Ranking edits to a minibinder against a carboxymuconolactone decarboxylase family protein

The target was a bacterial carboxymuconolactone decarboxylase family protein.

Target sequence: MGSAYKPFSEAELERGRAMFLRIFGPDYGAELCEQLDQNDFNRQLMTRIAPEVWDQEVVDLKTMILCAIGIVTAARHDVGYFVRAGIHHGITREEMEAVIMLAGLEAGFPSAGEARRRLDEAYAAHQIMLDRLESDP

Starting binder sequence: SRRRYIYERYMKFIRSVDKSVDTDDGSNAGLVERIRELLRRLDRALRELEAGGDFKRLLREIKRLGEEITELFTEYARRAARQRRQ

Structures and outcomes alike came from computer prediction, and none was confirmed by experiment.

The first round made the edit R2→A in the binder's first helix, and it scored below the starting design. The arginine had hydrogen-bonded to the backbone of target R132 and L133, lain against those residues and S135, and formed a salt bridge with D136. With alanine, the binder could not be placed reliably on the target. A methyl group offers neither charge nor hydrogen bond donors, so the edit probably removed an anchor.

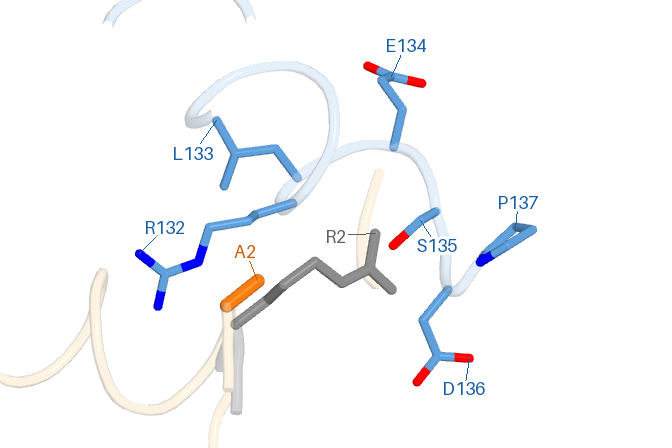
R2→A is shown on the earlier design's pose, with the old side chain gray, the new one orange and target residues R132 to P137 blue. Here and below, any dashes link polar atoms that lie close in one sampled model; the text goes by what most predictions agree on, which may be fewer bonds.

Round 2 tried A77→K in the binder's third helix, which was predicted to be harmful. The alanine had sat at the edge of contact with target E14, R15 and A18, and the lysine variant had no dependable binding position. A long, positive side chain may have been hard to fit so close to the target helix and its R15.

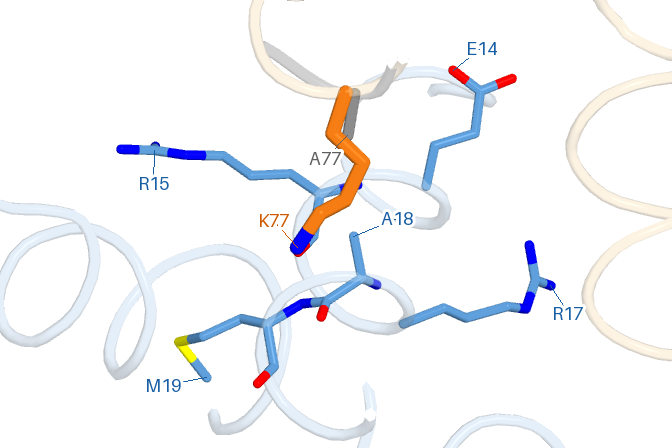
A77→K is overlaid on the earlier design's pose beside target E14, R15, R17 and A18.

In round 3, G66→V, also in the third helix, was predicted to impair binding. The glycine had just grazed target P26, and with valine the arrangement of the complex became uncertain. Glycine lets a helix approach its partner closely, and a branched side chain may have taken up the room needed for the proline ring.

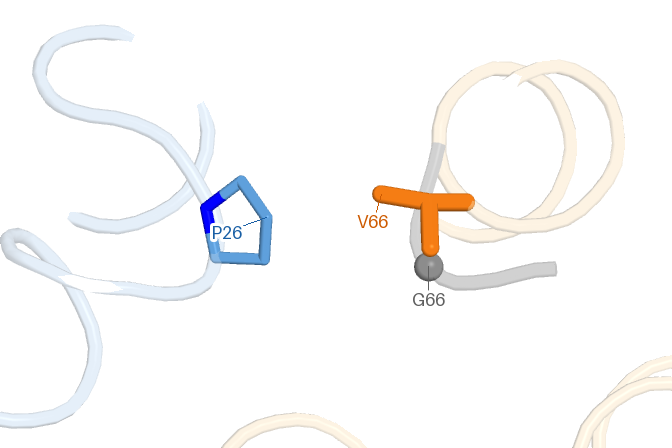
G66→V is shown next to target P26.

Round 4 made F13→W in the first helix, and predicted affinity was lower. The phenylalanine had rested against target L21 and P26, a nonpolar surface well suited to a benzene ring. Tryptophan yielded no trustworthy model of the complex, perhaps because its larger ring system did not fit there. The starting design remained the best design so far.

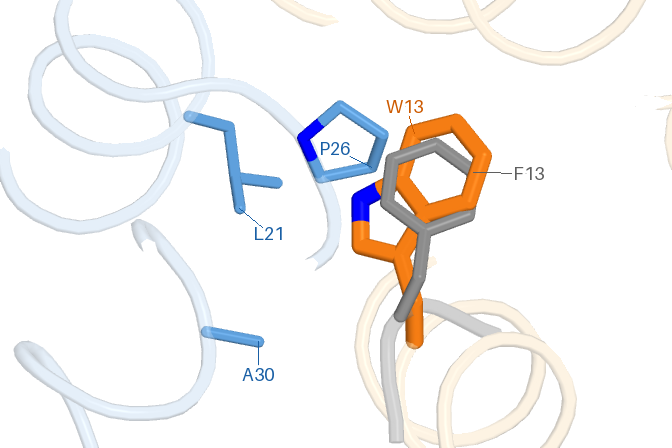
F13→W is shown with target L21, P26 and A30.

Round 5 introduced S16→I, a turn further along the first helix, and it scored far above the starting design. Serine had only brushed target R17, A30 and C33, whereas isoleucine settled against R17 and A30. The carbon stem of an arginine and the methyl group of an alanine both make good nonpolar partners, so isoleucine probably filled space that the small, polar serine had left open. The edit was carried forward.

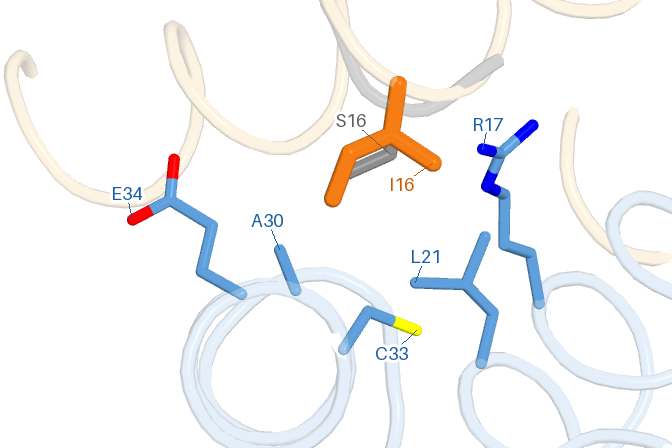
S16→I is shown among target R17, L21, A30, C33 and E34.

In round 6, K12→Y in the first helix scored below the best design so far. Lysine had formed a salt bridge with target E34, while tyrosine touched both A30 and E34 but had no charge to offer. Elsewhere, binder R9 lost its salt bridge to target D27, and binder R3 gained one to target D136. The added contact apparently did not make up for the lost charge pairing on this acidic stretch.

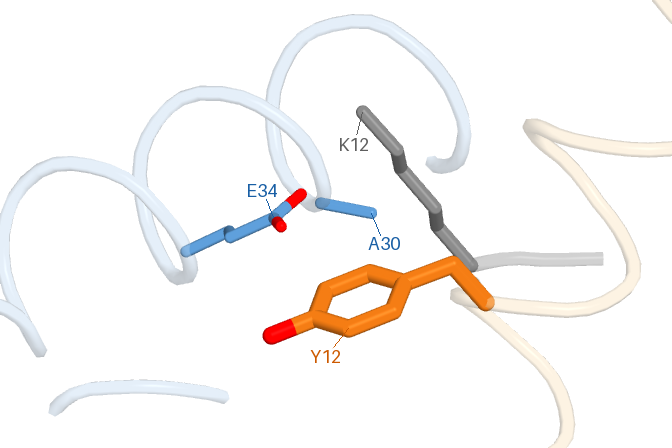
K12→Y is shown beside target A30 and E34.

Round 7 tried K12→R at the same position, and it was predicted to improve binding. Arginine preserved the salt bridge with target E34 and also lay against A30 and E31. Its broad, flat guanidinium group likely allowed it to cover more surface while staying positive. The edit joined S16→I in the best design so far.

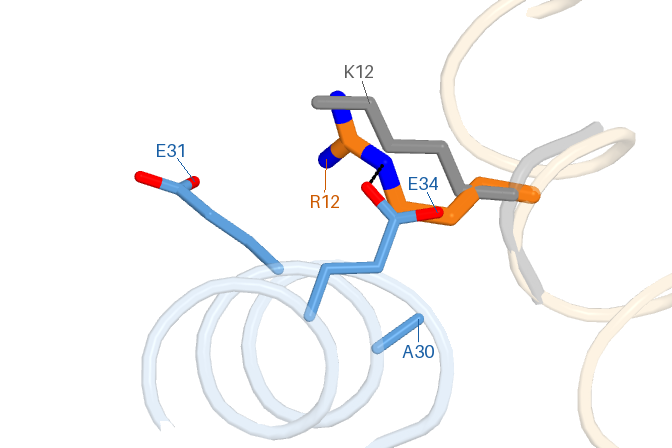
K12→R is shown with target A30, E31 and E34.

Round 8 made V17→W in the first helix, and predicted affinity was far lower. Valine had scarcely reached target L21. Tryptophan made full contact with it, but binder F73 lost its own contact with that leucine. This suggested that the bulky ring disturbed existing packing, a cost not offset by binder K19 no longer lying near the like charge of target R17.

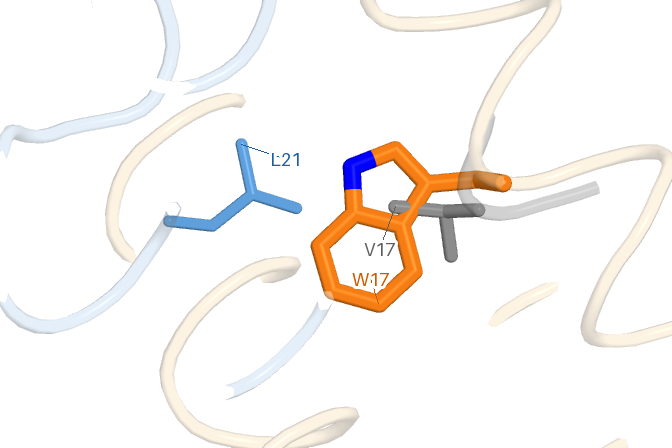
V17→W is shown next to target L21.

Round 9 combined R2→K in the first helix with E67→S in the third, and the pair was predicted to be harmless but brought no gain. In the best design so far, binder R2 hydrogen-bonded to the backbone of target L133 and touched L133, D136 and P137. Lysine bonded to the backbone of target R132 instead and touched R132, L133 and D136. Binder E67 had only skimmed target P26 and H88, and serine made no lasting contact. Another long, positive side chain thus seemed able to serve at position 2. Neither edit was kept.

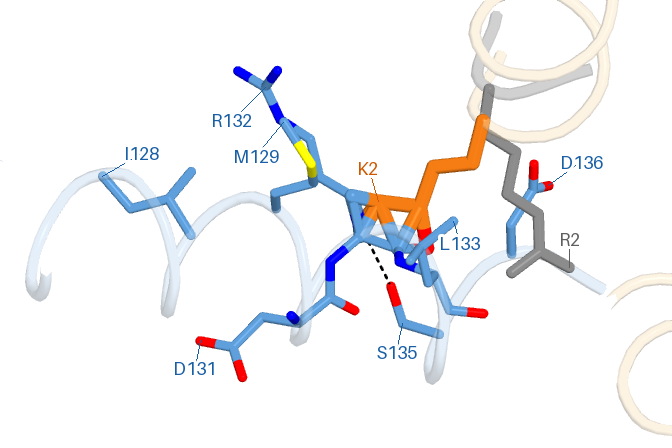
R2→K is shown with target residues including R132, L133, S135 and D136.

Round 10 paired I16→A in the first helix with L59→Y in the third, and it scored far below the best design so far. Alanine gave up the isoleucine's contact with target A30 and hardly reached R17. Tyrosine made fuller contact with target L133 than leucine had, and binder K19 gained contact with target R17 and a salt bridge to D37. The two edits were not separated, although lost packing at position 16 would agree with round 5.

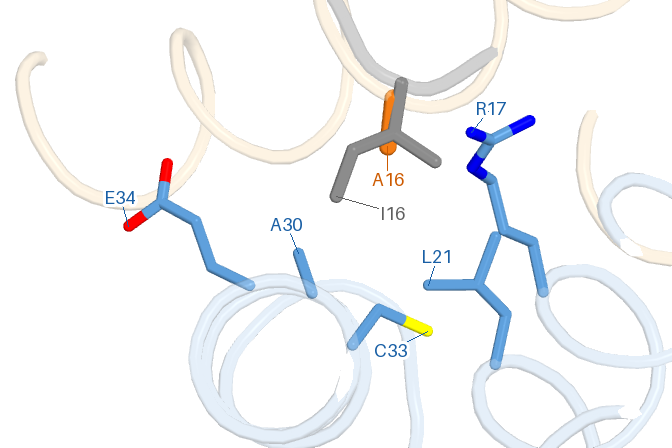
I16→A is shown among target R17, L21, A30, C33 and E34.

In round 11, G30→E in the second helix and R84→A near the end of the third were together predicted to be helpful. Binder position 30 had no consistent contact with the target before or after. Binder R84 had none either, and its replacement only grazed target A11, so the contacts did not explain the gain. Glutamate favors a helix more than glycine does, and both edits made the binder's net charge less positive, but these were only possible reasons. Both edits were carried forward, with the credit undivided.

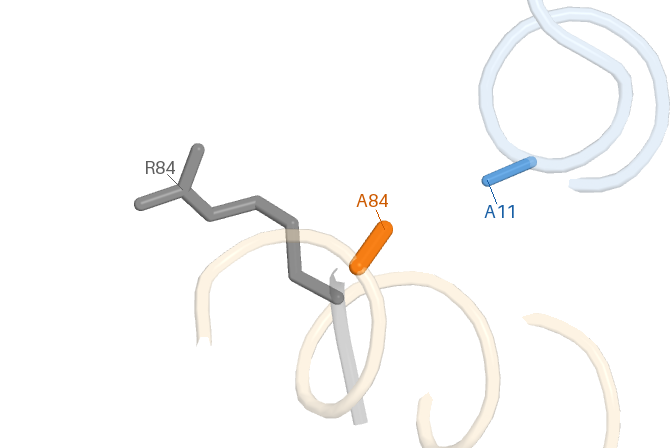
The binder edit R84→A is shown near target A11.

Round 12 made K19→R in the first helix and T70→I in the third, and predicted affinity stayed about the same. Lysine had been near the positive target R17, while arginine made no persistent contact. Threonine already lay against target L21 and R22, and isoleucine extended this to G25 and P26. The wider nonpolar contact brought no evident benefit in this pairing, and the edits were set aside.

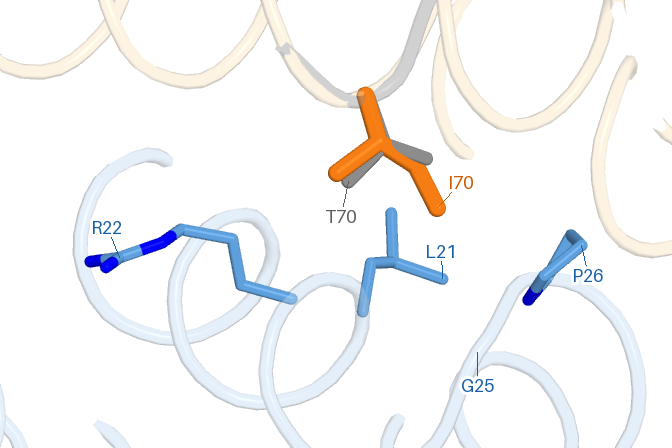
T70→I is shown with target L21, R22, G25 and P26.

In round 13, A80→V in the third helix scored about level with the best design so far. Alanine had lightly touched target A11 and E14, and valine sat more fully against A11. There seemed to be room for a slightly larger side chain but little reward for it, so alanine stayed.

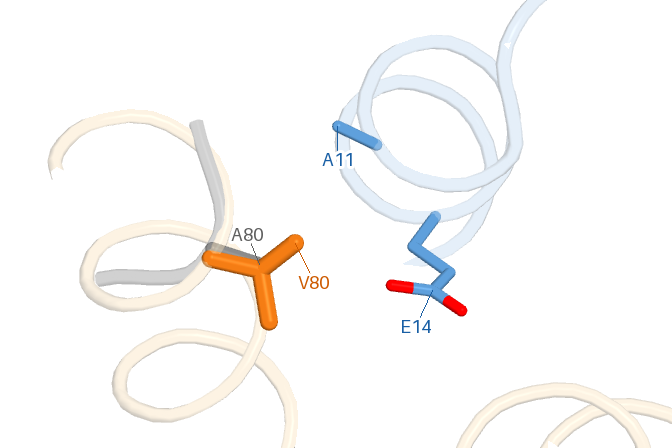
A80→V is shown beside target A11 and E14.

Round 14 combined K19→R with T74→V in the third helix, leaving predicted binding essentially unchanged. Binder position 19 stayed near the like charge of target R17. Valine, similar in shape to threonine but nonpolar, turned glancing contacts with target A18 and R22 into closer packing, while binder R2 lost its hydrogen bond to the backbone of target L133. These shifts may have been minor or may have cancelled out. Neither edit was retained.

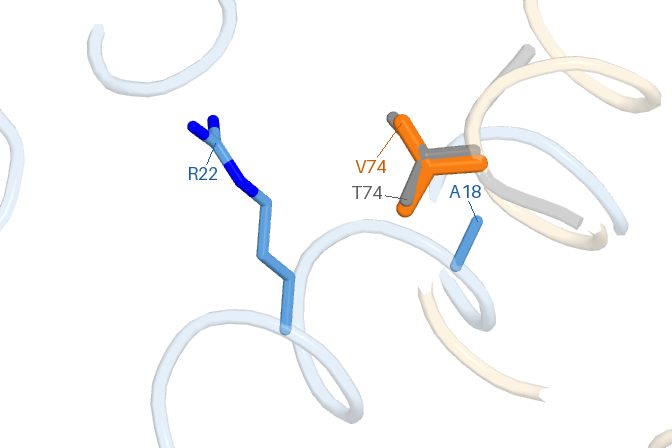
T74→V is shown with target A18 and R22.

Round 15 tried S20→N in the first helix, which was predicted to be very harmful. Serine had hydrogen-bonded to target R17. Asparagine also made such a bond and added contact with target E14, so the contacts alone did not account for the drop. The larger amide may have fitted awkwardly where a short hydroxyl had been enough.

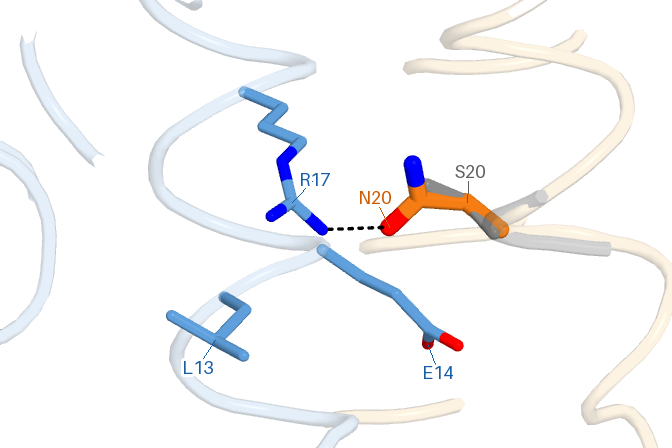
S20→N is shown beside target L13, E14 and R17.

Round 16 made K19→R on its own, and it was predicted to be harmless, with no advantage. Lysine had lain close to target R17, whereas arginine held no regular contact with the target. Exchanging one positive residue for another seemed to matter little at this loosely engaged position, and lysine remained.

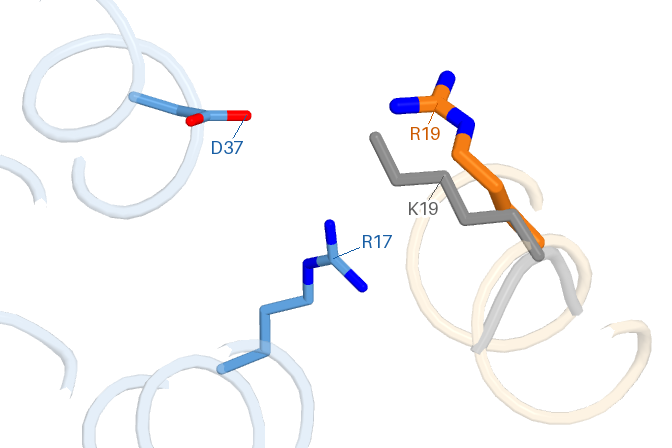
K19→R is shown with target R17 and D37.

In round 17, R12→N together with K19→R was predicted to impair binding. Asparagine touched and hydrogen-bonded to target E34, but gave up the salt bridge and the contacts with A30 and E31. Binder R19 sat near target R17, as lysine had. New hydrogen bonds from binder R2 to the backbone of target E134, and from binder E67 to target H88, did not compensate. Since K19→R alone had been neutral, the likely cause was the loss of charge and reach at position 12.

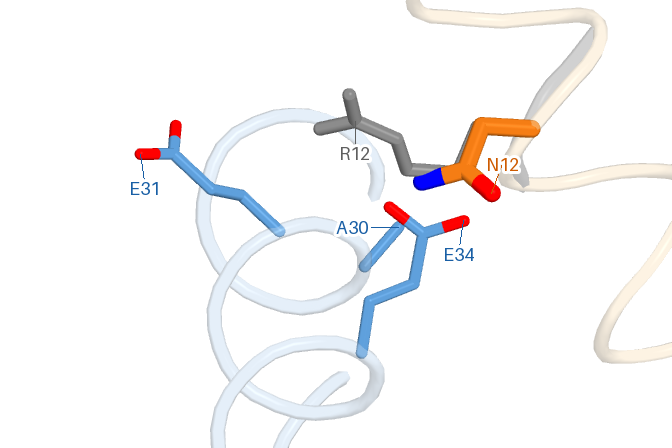
R12→N is shown beside target A30, E31 and E34.

Round 18 paired K19→R with S20→A, and it scored below the best design so far. Arginine again made no stable contact. Alanine touched target E14 but could not hydrogen-bond to R17, and binder Y76 lost its contact with target E14. The missing hydroxyl was the more probable cause, and together with round 15 this suggested that position 20 needed both small size and a hydrogen bond.

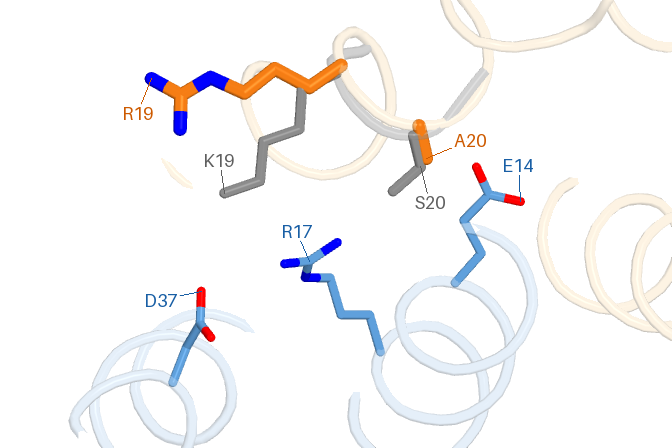
S20→A and K19→R are shown with target E14, R17 and D37.

The best design overall was the one from round 11, carrying K12→R, S16→I, G30→E and R84→A. It scored far above the starting design, and its interface was predicted with confidence.

Final binder sequence: SRRRYIYERYMRFIRIVDKSVDTDDGSNAELVERIRELLRRLDRALRELEAGGDFKRLLREIKRLGEEITELFTEYARRAARQARQ

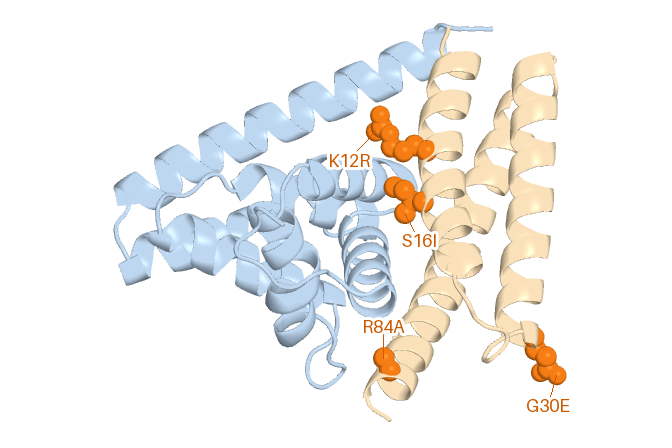
The whole final complex is shown with the target pale blue, the binder pale orange and the side chains that differ from the start as orange spheres.

Against this target, the predictions favored a closely fitted, largely nonpolar center built from the binder's first and third helices. Binder I16 lay against target R17 and A30, and was the single edit with the largest predicted benefit. Beside it, binder F13 covered target L21 and P26, while binder F73 covered target R17, A18 and L21. Around that center, the predictions favored a long, positive side chain at binder position 2 for the backbone near target L133, arginine at position 12 for target E34, and serine at position 20 for target R17. Binder R9, R15 and R78 also formed modelled salt bridges with acidic target residues, although they were never edited.

The predictions disfavored larger side chains at binder positions 13, 17, 20, 66 and 77, uncharged ones at positions 2 and 12, a small one at position 16, and loss of the hydroxyl at position 20. More nonpolar contact at positions 70, 74 and 80 was tolerated without predicted gain. Added bulk was favored only where it appeared to fill open space while leaving the neighboring packing and charge pairs intact.